# Mutations in a minibinder against a zinc-ribbon domain-containing protein

The target was a zinc-ribbon domain-containing protein from Pseudomonadaceae.

Target sequence: MALIECHECKREISDQAKVCPGCGAKVRGEPKSYAWLWTILILLAGFVWYSTVTTKEQRQDQMAYELCLQDMKKFPGNPIVAGTCTMLRDKYKAKYHREP

Starting binder sequence: DSFPYSKEQLREIADYASKEAYKMFMQKIEQELKRNGPEVLEELKLEEKQFKQFLRNFREQFEEAEKQGDLKKQLEVIHLFIRHFQRIMNQ

Modelled complex:
């Protein structure tokens, strides 16, 4: 068992003591818990990661629809190509709740 | 990063394209049978058999490209399918 110095009265006290017997200062109630800060940082990191992954997927789905529109120019008046682009648009709207 | 279609999207497009092509072909066949009567039934059955082979050929080509993992080839197969189908329907 080690001895430590009281920060108020400079007496040697046990490192297991919660209060200094000489001055009554609280010795081992030291840590402000930073656990809530680490919890917030973990939640923020998770939110940033989740947002980044979903944004990339949305951007890729947008580009797929835009390429389909280019294919409509390649096959003008083709009902299969037009229907394909409508299918991609509808899937985008269902997934992201807004127009591509 | 440069190719926007995923493997799953290309499969969905291929499935959609073959389904719609079959529906459109069968509608054409039904209208021809209505207009010309039962005398052309055996000819229309042959046309349907040939069209089903065309769909099987497309499916096989697409599945081969899918096994190779070549997304650009999968799209090329779909584009060739659409062009050949349009040629068939213009007959």
């Amino acid at each position: 068992m080690a001895l430590i110095e009281c920060h108020e009265c400079k007496r040697e006290i046990s490192d297991q003591a919660k209060v200094c017997p000489g001055c009554g200062a609280k010795v081992r109630g030291e840590p402000k818990s930073y656990a809530w800060l680490w919890t917030i940082l973990i939640l923020l990191a998770g939110f940033v990661w989740y947002s980044t992954v979903t944004t990339k997927e949305q951007r890729q789905d947008q580009m797929a629809y835009e390429l389909c529109l280019q294919d409509m120019k390649k096959f003008p008046g083709n009902p299969i190509v037009a229907g394909t682009c409508t299918m991609l648009r509808d899937k985008y709207k269902a997934k992201y709740h807004r127009e591509p | 990063d440069s190719f926007p279609y995923s493997k799953e999207q290309l499969r969905e497009i291929a499935d959609y394209a073959s389904k719609e092509a079959y529906k459109m072909f069968m509608q054409k066949i039904e209208q021809e049978l209505k207009r010309n009567g039962p005398e052309v039934l055996e000819e229309l059955k042959l046309e349907e058999k040939q069209f089903k082979q065309f769909l099987r050929n497309f499916r096989e080509q697409f599945e081969e490209a899918e096994k190779q993992g070549d997304l650009k080839k999968q799209l090329e197969v779909i584009h060739l399918f659409i062009r050949h189908f349009q040629r068939i329907m213009n007959q």

All structures and binding effects described here were computed, not measured.

## 1. Y5F and E12P

Predicted binding with the binder mutations Y5F and E12P worsened. The mutant could not be placed reliably on the target, so only the old contacts offered clues. Loop residue Y5 had lain against target A64 and L67 and hydrogen-bonded to the C68 backbone, probably through the hydroxyl that phenylalanine lacks. Proline removed the charge behind binder E12's salt bridge with target K91 and may have distorted helix 1. The starting design remained the running best.

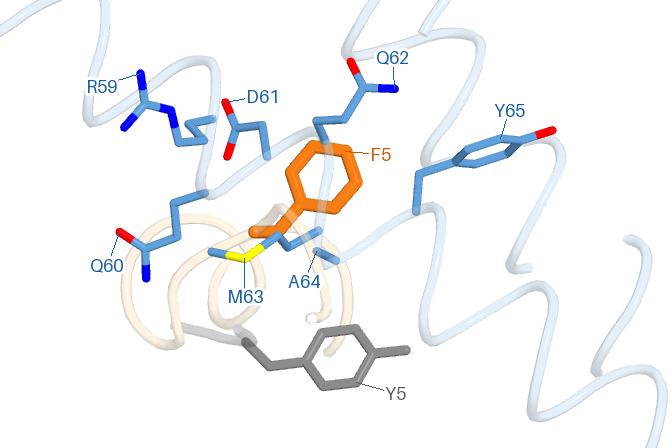
Y5F near target Q60, M63 and A64, overlaid on the earlier pose, with the old side chain gray, the new one orange and target residues blue. Here and below, any dashes link polar atoms that lie close in one sampled model; the text goes by what most predictions agree on, which may be fewer bonds.

## 2. F3V and H79N

Once F3V and H79N were made, the modelled interaction was undermined, and the pose became uncertain. Binder F3, in the N-terminal loop, had only grazed target Q60. Binder H79, in helix 3, had hydrogen-bonded to target D71 and rested against F75. Asparagine can form hydrogen bonds but has no ring, so it may have served this pair less well. Neither mutation was kept.

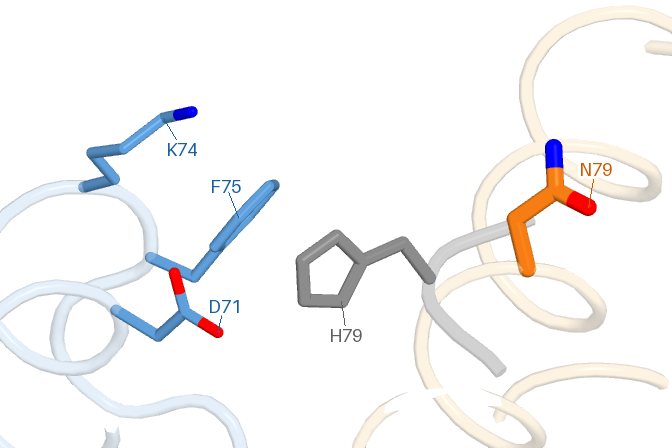
H79N beside target D71, K74 and F75.

## 3. P4A and A21Q

With P4A and A21Q, the binder's predicted hold loosened, and no dependable pose emerged. Binder P4 had contacted target M63, A64 and L67, and alanine may have made its loop more flexible. Binder A21, in helix 1, lay at the edge of target I80, where a larger, polar glutamine may have fitted poorly. Both mutations were dropped.

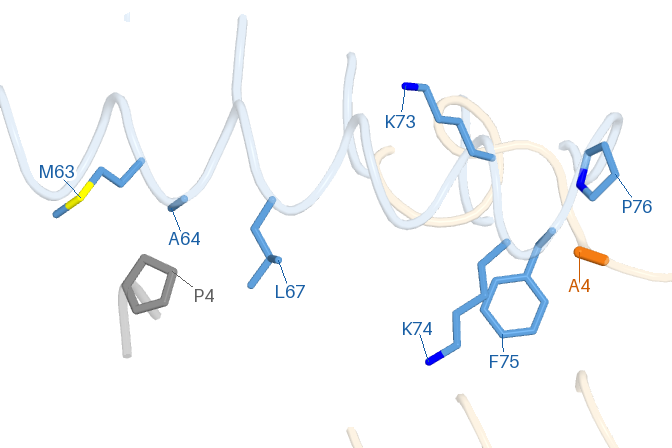
P4A overlaid on the earlier pose, with target M63, A64, L67 and F75.

## 4. E20D and Q86K

Adding E20D and Q86K was expected to weaken binding, and neither was retained. Binder E20, in helix 1, had only brushed target I80, while Q86, in helix 3, had hydrogen-bonded to target N78. Aspartate favors helices less than glutamate, and lysine replaced a neutral amide with a charge. With the pose unresolved, the cause remained open.

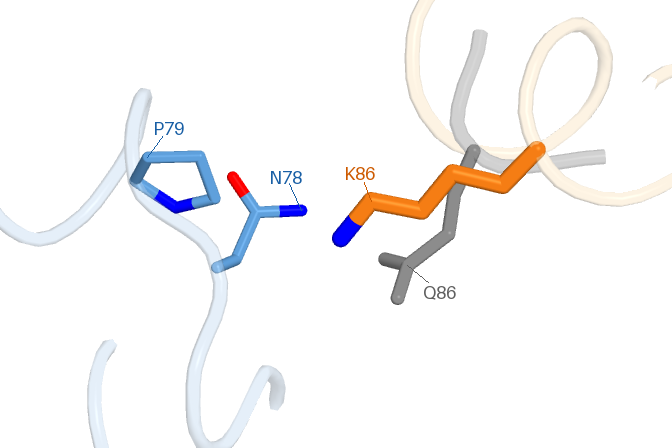
Q86K near target N78 and P79, overlaid on the earlier pose.

## 5. F3L and E12W

F3L with E12W was predicted to be affinity-reducing and was discarded. Its placement was also uncertain. Binder position 3 had little contact to lose, but tryptophan at position 12 could not reproduce the salt bridge with target K91. As with E12P, loss of that charge pair was a plausible contributor.

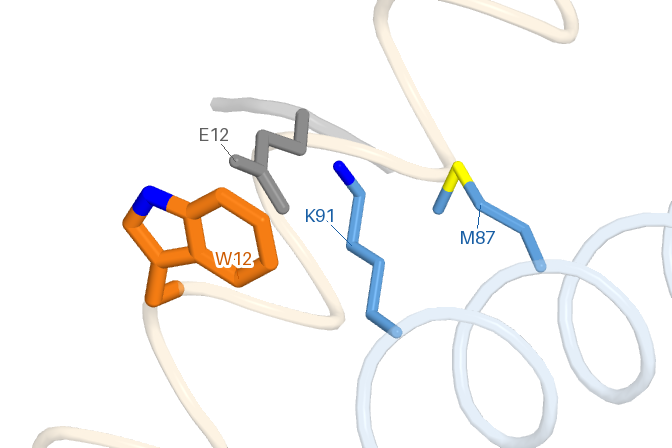
E12W overlaid on the earlier pose, beside target M87 and K91.

## 6. E12D and Y16M

For the E12D/Y16M mutant, computed affinity declined and no trustworthy pose was found. Aspartate kept the negative charge but may have been too short to reach target K91. Binder Y16, in helix 1, had covered target G83, T84 and M87, a surface that methionine might match differently. The effects could not be separated, and the starting design stood.

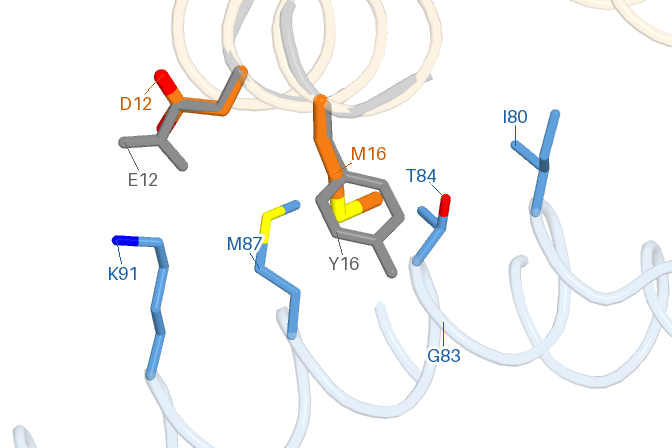
Y16M and E12D overlaid on the earlier pose, with target G83, T84, M87 and K91.

## 7. I82Y and R83K

Predicted binding with I82Y and R83K, both in helix 3, improved greatly. Binder I82 had contacted target F75 and V81. Tyrosine kept both, reached I80 and added a backbone hydrogen bond with target N78. Binder R83 had lain against target F75, close to the like-charged K74. Lysine, although still positive, no longer made that close approach and only skimmed F75.

Binder H79 also settled against target D71, while Q86 gained packing with target N78 and a hydrogen bond to the P76 backbone. Broader nonpolar contact and less repulsion may both have helped. The mutant became the running best.

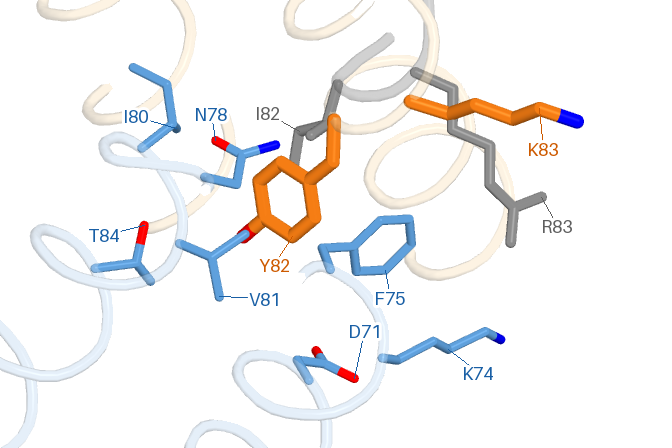
I82Y and R83K with target K74, F75, N78, I80 and V81.

## 8. E43R and Q86M

Once E43R and Q86M were made, the modelled interaction was strengthened, and both were carried forward. Binder position 43, in helix 2, had no persistent target contact before or after. At binder position 86, methionine gave up hydrogen bonds to target P76 and N78 but lay against N78 and P79. Nonpolar contact with the proline ring may have helped, although an indirect effect of E43R was not excluded.

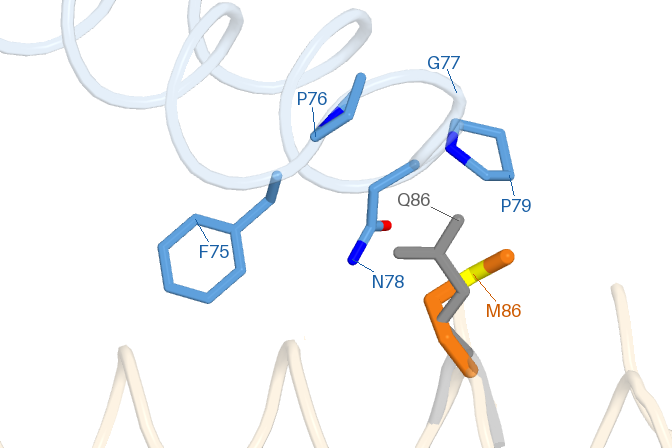
Q86M beside target P76, G77, N78 and P79.

## 9. P4A and F85R

With P4A and F85R, the predicted hold loosened sharply, so both were rejected. Binder A4 kept the contacts with target M63 and L67 and added a backbone hydrogen bond with Q60. In helix 3, binder R85 still touched target I80, as F85 had. Lost contacts therefore did not explain the drop. A charge beside the nonpolar I80, or a more flexible loop, may have been costly.

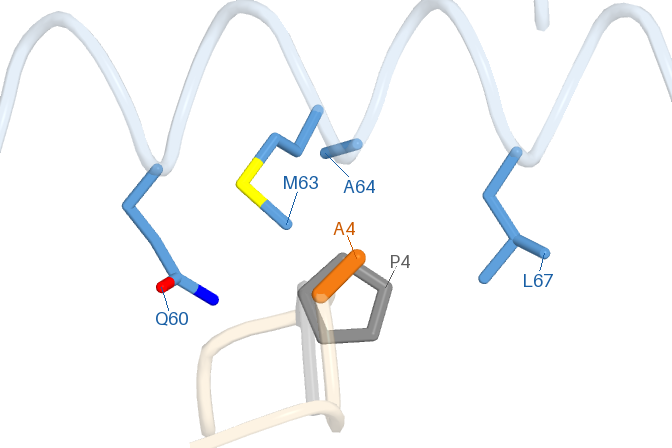
P4A with target Q60, M63, A64 and L67.

## 10. M24Y and M86Q

Adding M24Y and M86Q was expected to make little difference to binding, and the running best was unchanged. In helix 1, binder Y24 kept methionine's contact with target P79 but lost I80. Binder Q86 traded packing against target N78 and P79 for a hydrogen bond to the P76 backbone. Unless the mutations offset each other, methionine was not essential at either position.

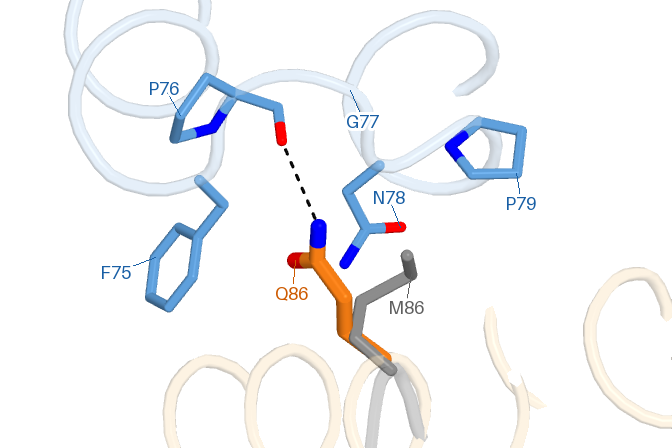
M86Q beside target P76, N78 and P79.

## 11. D1S and F3H

D1S with F3H was predicted to be affinity-enhancing, and this mutant became the running best. Binder position 1 made no lasting target contact in either form. Binder H3 lay against target M63, whereas F3 had only grazed Q60. Binder P4 left target M63 and L67 and formed a backbone hydrogen bond with Q60, which binder Q9 now also touched and hydrogen-bonded. This rearrangement around Q60 may explain the gain, but neither mutation was tested alone.

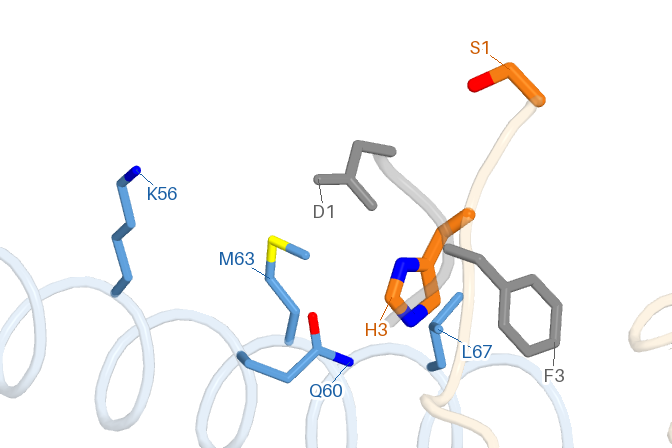
F3H and D1S with target K56, Q60, M63 and L67.

## 12. I13Y and M86F

For the I13Y/M86F mutant, computed affinity fell steeply, and neither mutation was kept. In helix 1, binder Y13 preserved isoleucine's contact with target T84, reached L88 and hydrogen-bonded to the A64 backbone. Binder F86 kept target N78 but exchanged P79 for G77.

The binder's loop meanwhile lost its hydrogen bonds from P4 to target Q60 and from Y5 to target C68, and P4 replaced H3 against target M63. The bulkier rings may have made their new contacts at the loop's expense.

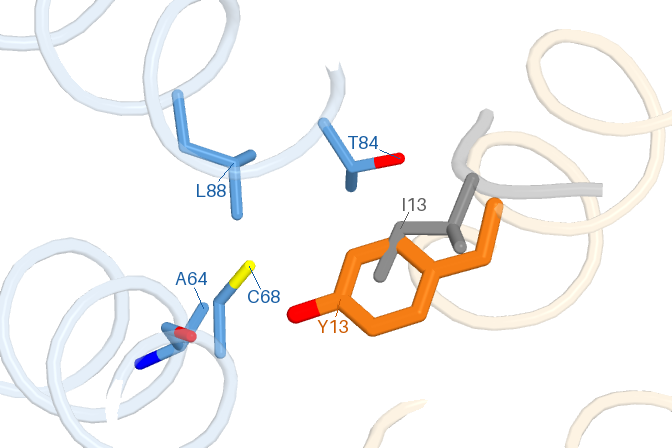
I13Y among target A64, C68, T84 and L88.

## 13. Y16S and M86N

Predicted binding with Y16S and M86N held about level, and the running best stayed. Binder Y16 had covered target G83, T84 and M87 and hydrogen-bonded to the G83 backbone, while M86 had touched target N78 and P79. Neither smaller replacement made a consistent contact. The binder adopted a different pose, however, so the result did not show that those contacts were dispensable in the original one.

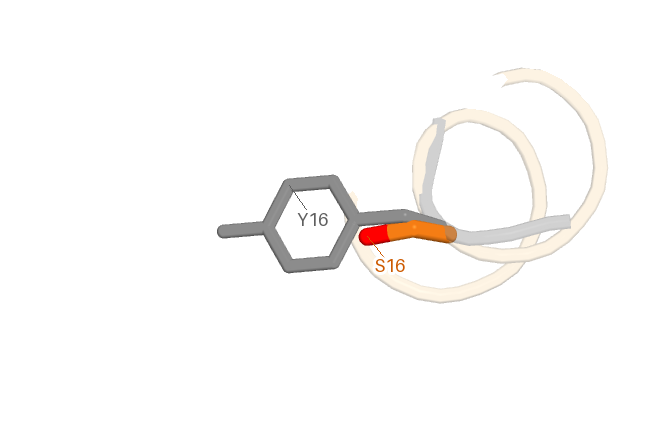
Y16S with the old binder overlaid on the new pose and no target residue near enough to draw.

## 14. Y5N and F85L

Once Y5N and F85L were made, the modelled interaction was undermined, and both were set aside. Binder Y5 had lain against target A64 and L67 and hydrogen-bonded to D71 and the C68 backbone. The shorter asparagine lost both bonds and only brushed A64 and L67. Binder P4 regained target L67, but H3 lost target M63, and the hydrogen bonds to target Q60 disappeared. Since binder L85 still touched target I80, the loop was the likelier source of the decline.

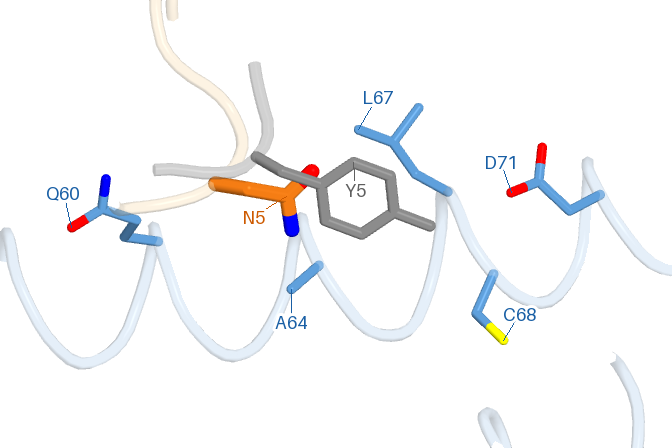
Y5N with target A64, L67, C68 and D71.

## 15. A21G and Y82M

With A21G and Y82M, the predicted hold loosened markedly, and the mutant was rejected. Binder M82 retained target I80, V81 and the backbone hydrogen bond with N78, but lost F75. Binder G21 stayed marginal to target I80, and small contacts shifted elsewhere. Losing the aromatic contact with F75 may have mattered, though glycine could also have destabilized helix 1.

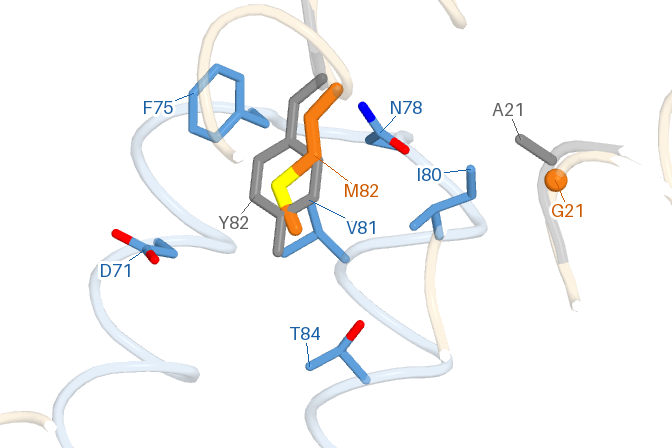
Y82M and A21G with target F75, N78, I80 and V81.

## 16. H79L and F85M

Adding H79L and F85M was expected to make binding much weaker, so neither was adopted. Binder L79 still touched target F75 but lost both packing and hydrogen bonding with D71, whose carboxylate leucine cannot satisfy. Binder M85 kept target I80. Farther away, binder Q9 lost target Q60, and P4 returned to target M63 and L67 as H3 withdrew. Together with H79N, this suggested that histidine suited the adjacent acid and aromatic ring.

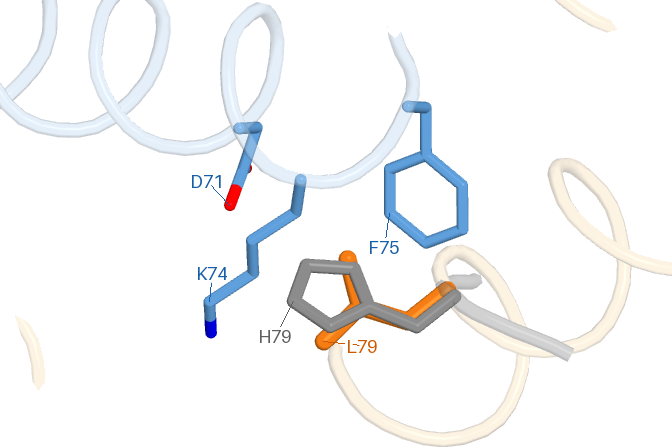
H79L beside target D71, K74 and F75.

## 17. I13N and A17Y

I13N with A17Y was predicted to be strongly affinity-reducing and was discarded. No pose could be assigned with confidence. Binder I13 had rested against target T84, and A17 had been just within reach of target I80. Asparagine reduced the nonpolar surface of helix 1, while tyrosine may have crowded the interface.

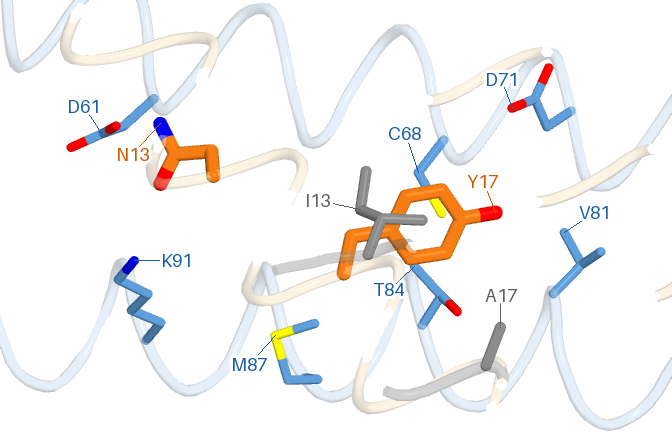
A17Y and I13N overlaid on the earlier pose, with target V81, T84, M87 and K91.

## 18. P4R and Q9M

For the P4R/Q9M mutant, computed affinity declined, and neither mutation was kept. Binder R4 contacted target M63 and L67 but lost the backbone hydrogen bond with Q60. In helix 1, binder M9 touched target A64 in place of glutamine's hydrogen bonds to Q60 and D61. Binder H3 also lost target M63, Y5 its bond to target C68, and E12 its contact with target M87. The new packing apparently did not compensate for these losses.

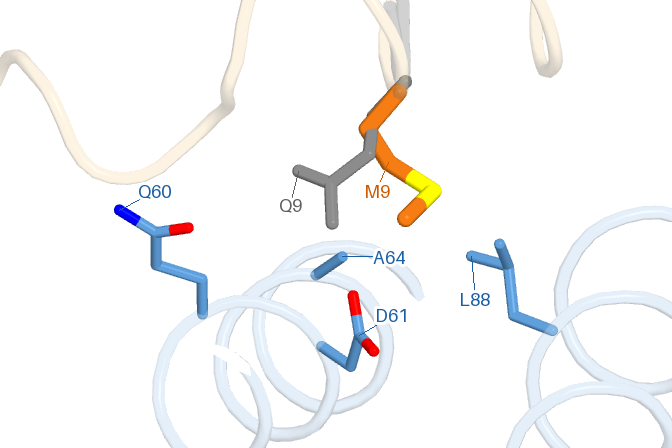
Q9M with target Q60, D61, A64 and L88.

## Final design

The best design was mutant 11, which carried D1S, F3H, E43R, I82Y, R83K and Q86M. It was predicted to bind far better than the starting design, with a confidently modelled interface.

Final binder sequence: SSHPYSKEQLREIADYASKEAYKMFMQKIEQELKRNGPEVLERLKLEEKQFKQFLRNFREQFEEAEKQGDLKKQLEVIHLFYKHFMRIMNQ

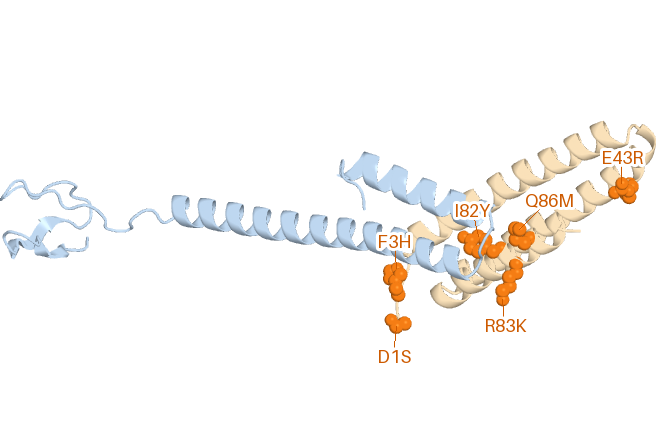
The final complex, with the target pale blue, the binder pale orange and side chains that differ from the start as orange spheres.

## What the predictions favored

All mutations were made in pairs, so preferences at single positions remained inferences. Around target F75, I80 and V81, the predictions favored aromatic side chains at binder positions 82 and 85, with Y82 spanning all three. Binder H79 supplied both a hydrogen bond to target D71 and a ring against F75. Lysine at binder position 83 avoided arginine's close approach to target K74. Position 86 appeared more tolerant, accepting methionine or glutamine.

Along target Q60 to D71, the favored binder combined H3, P4, the long, hydrogen-bonding Y5 and the polar Q9. In helix 1, it kept the acidic E12 for target K91 and the compact, nonpolar I13 against target T84. Binder Y16 covered target G83, T84 and M87, though its necessity was unresolved.

The predictions argued against removing polar partners for target Q60, D61, D71 and K91, placing a charge beside target I80, or adding bulk at binder positions 13, 17 and 21. New contacts were no guarantee of better predicted binding, particularly when they displaced existing hydrogen bonds.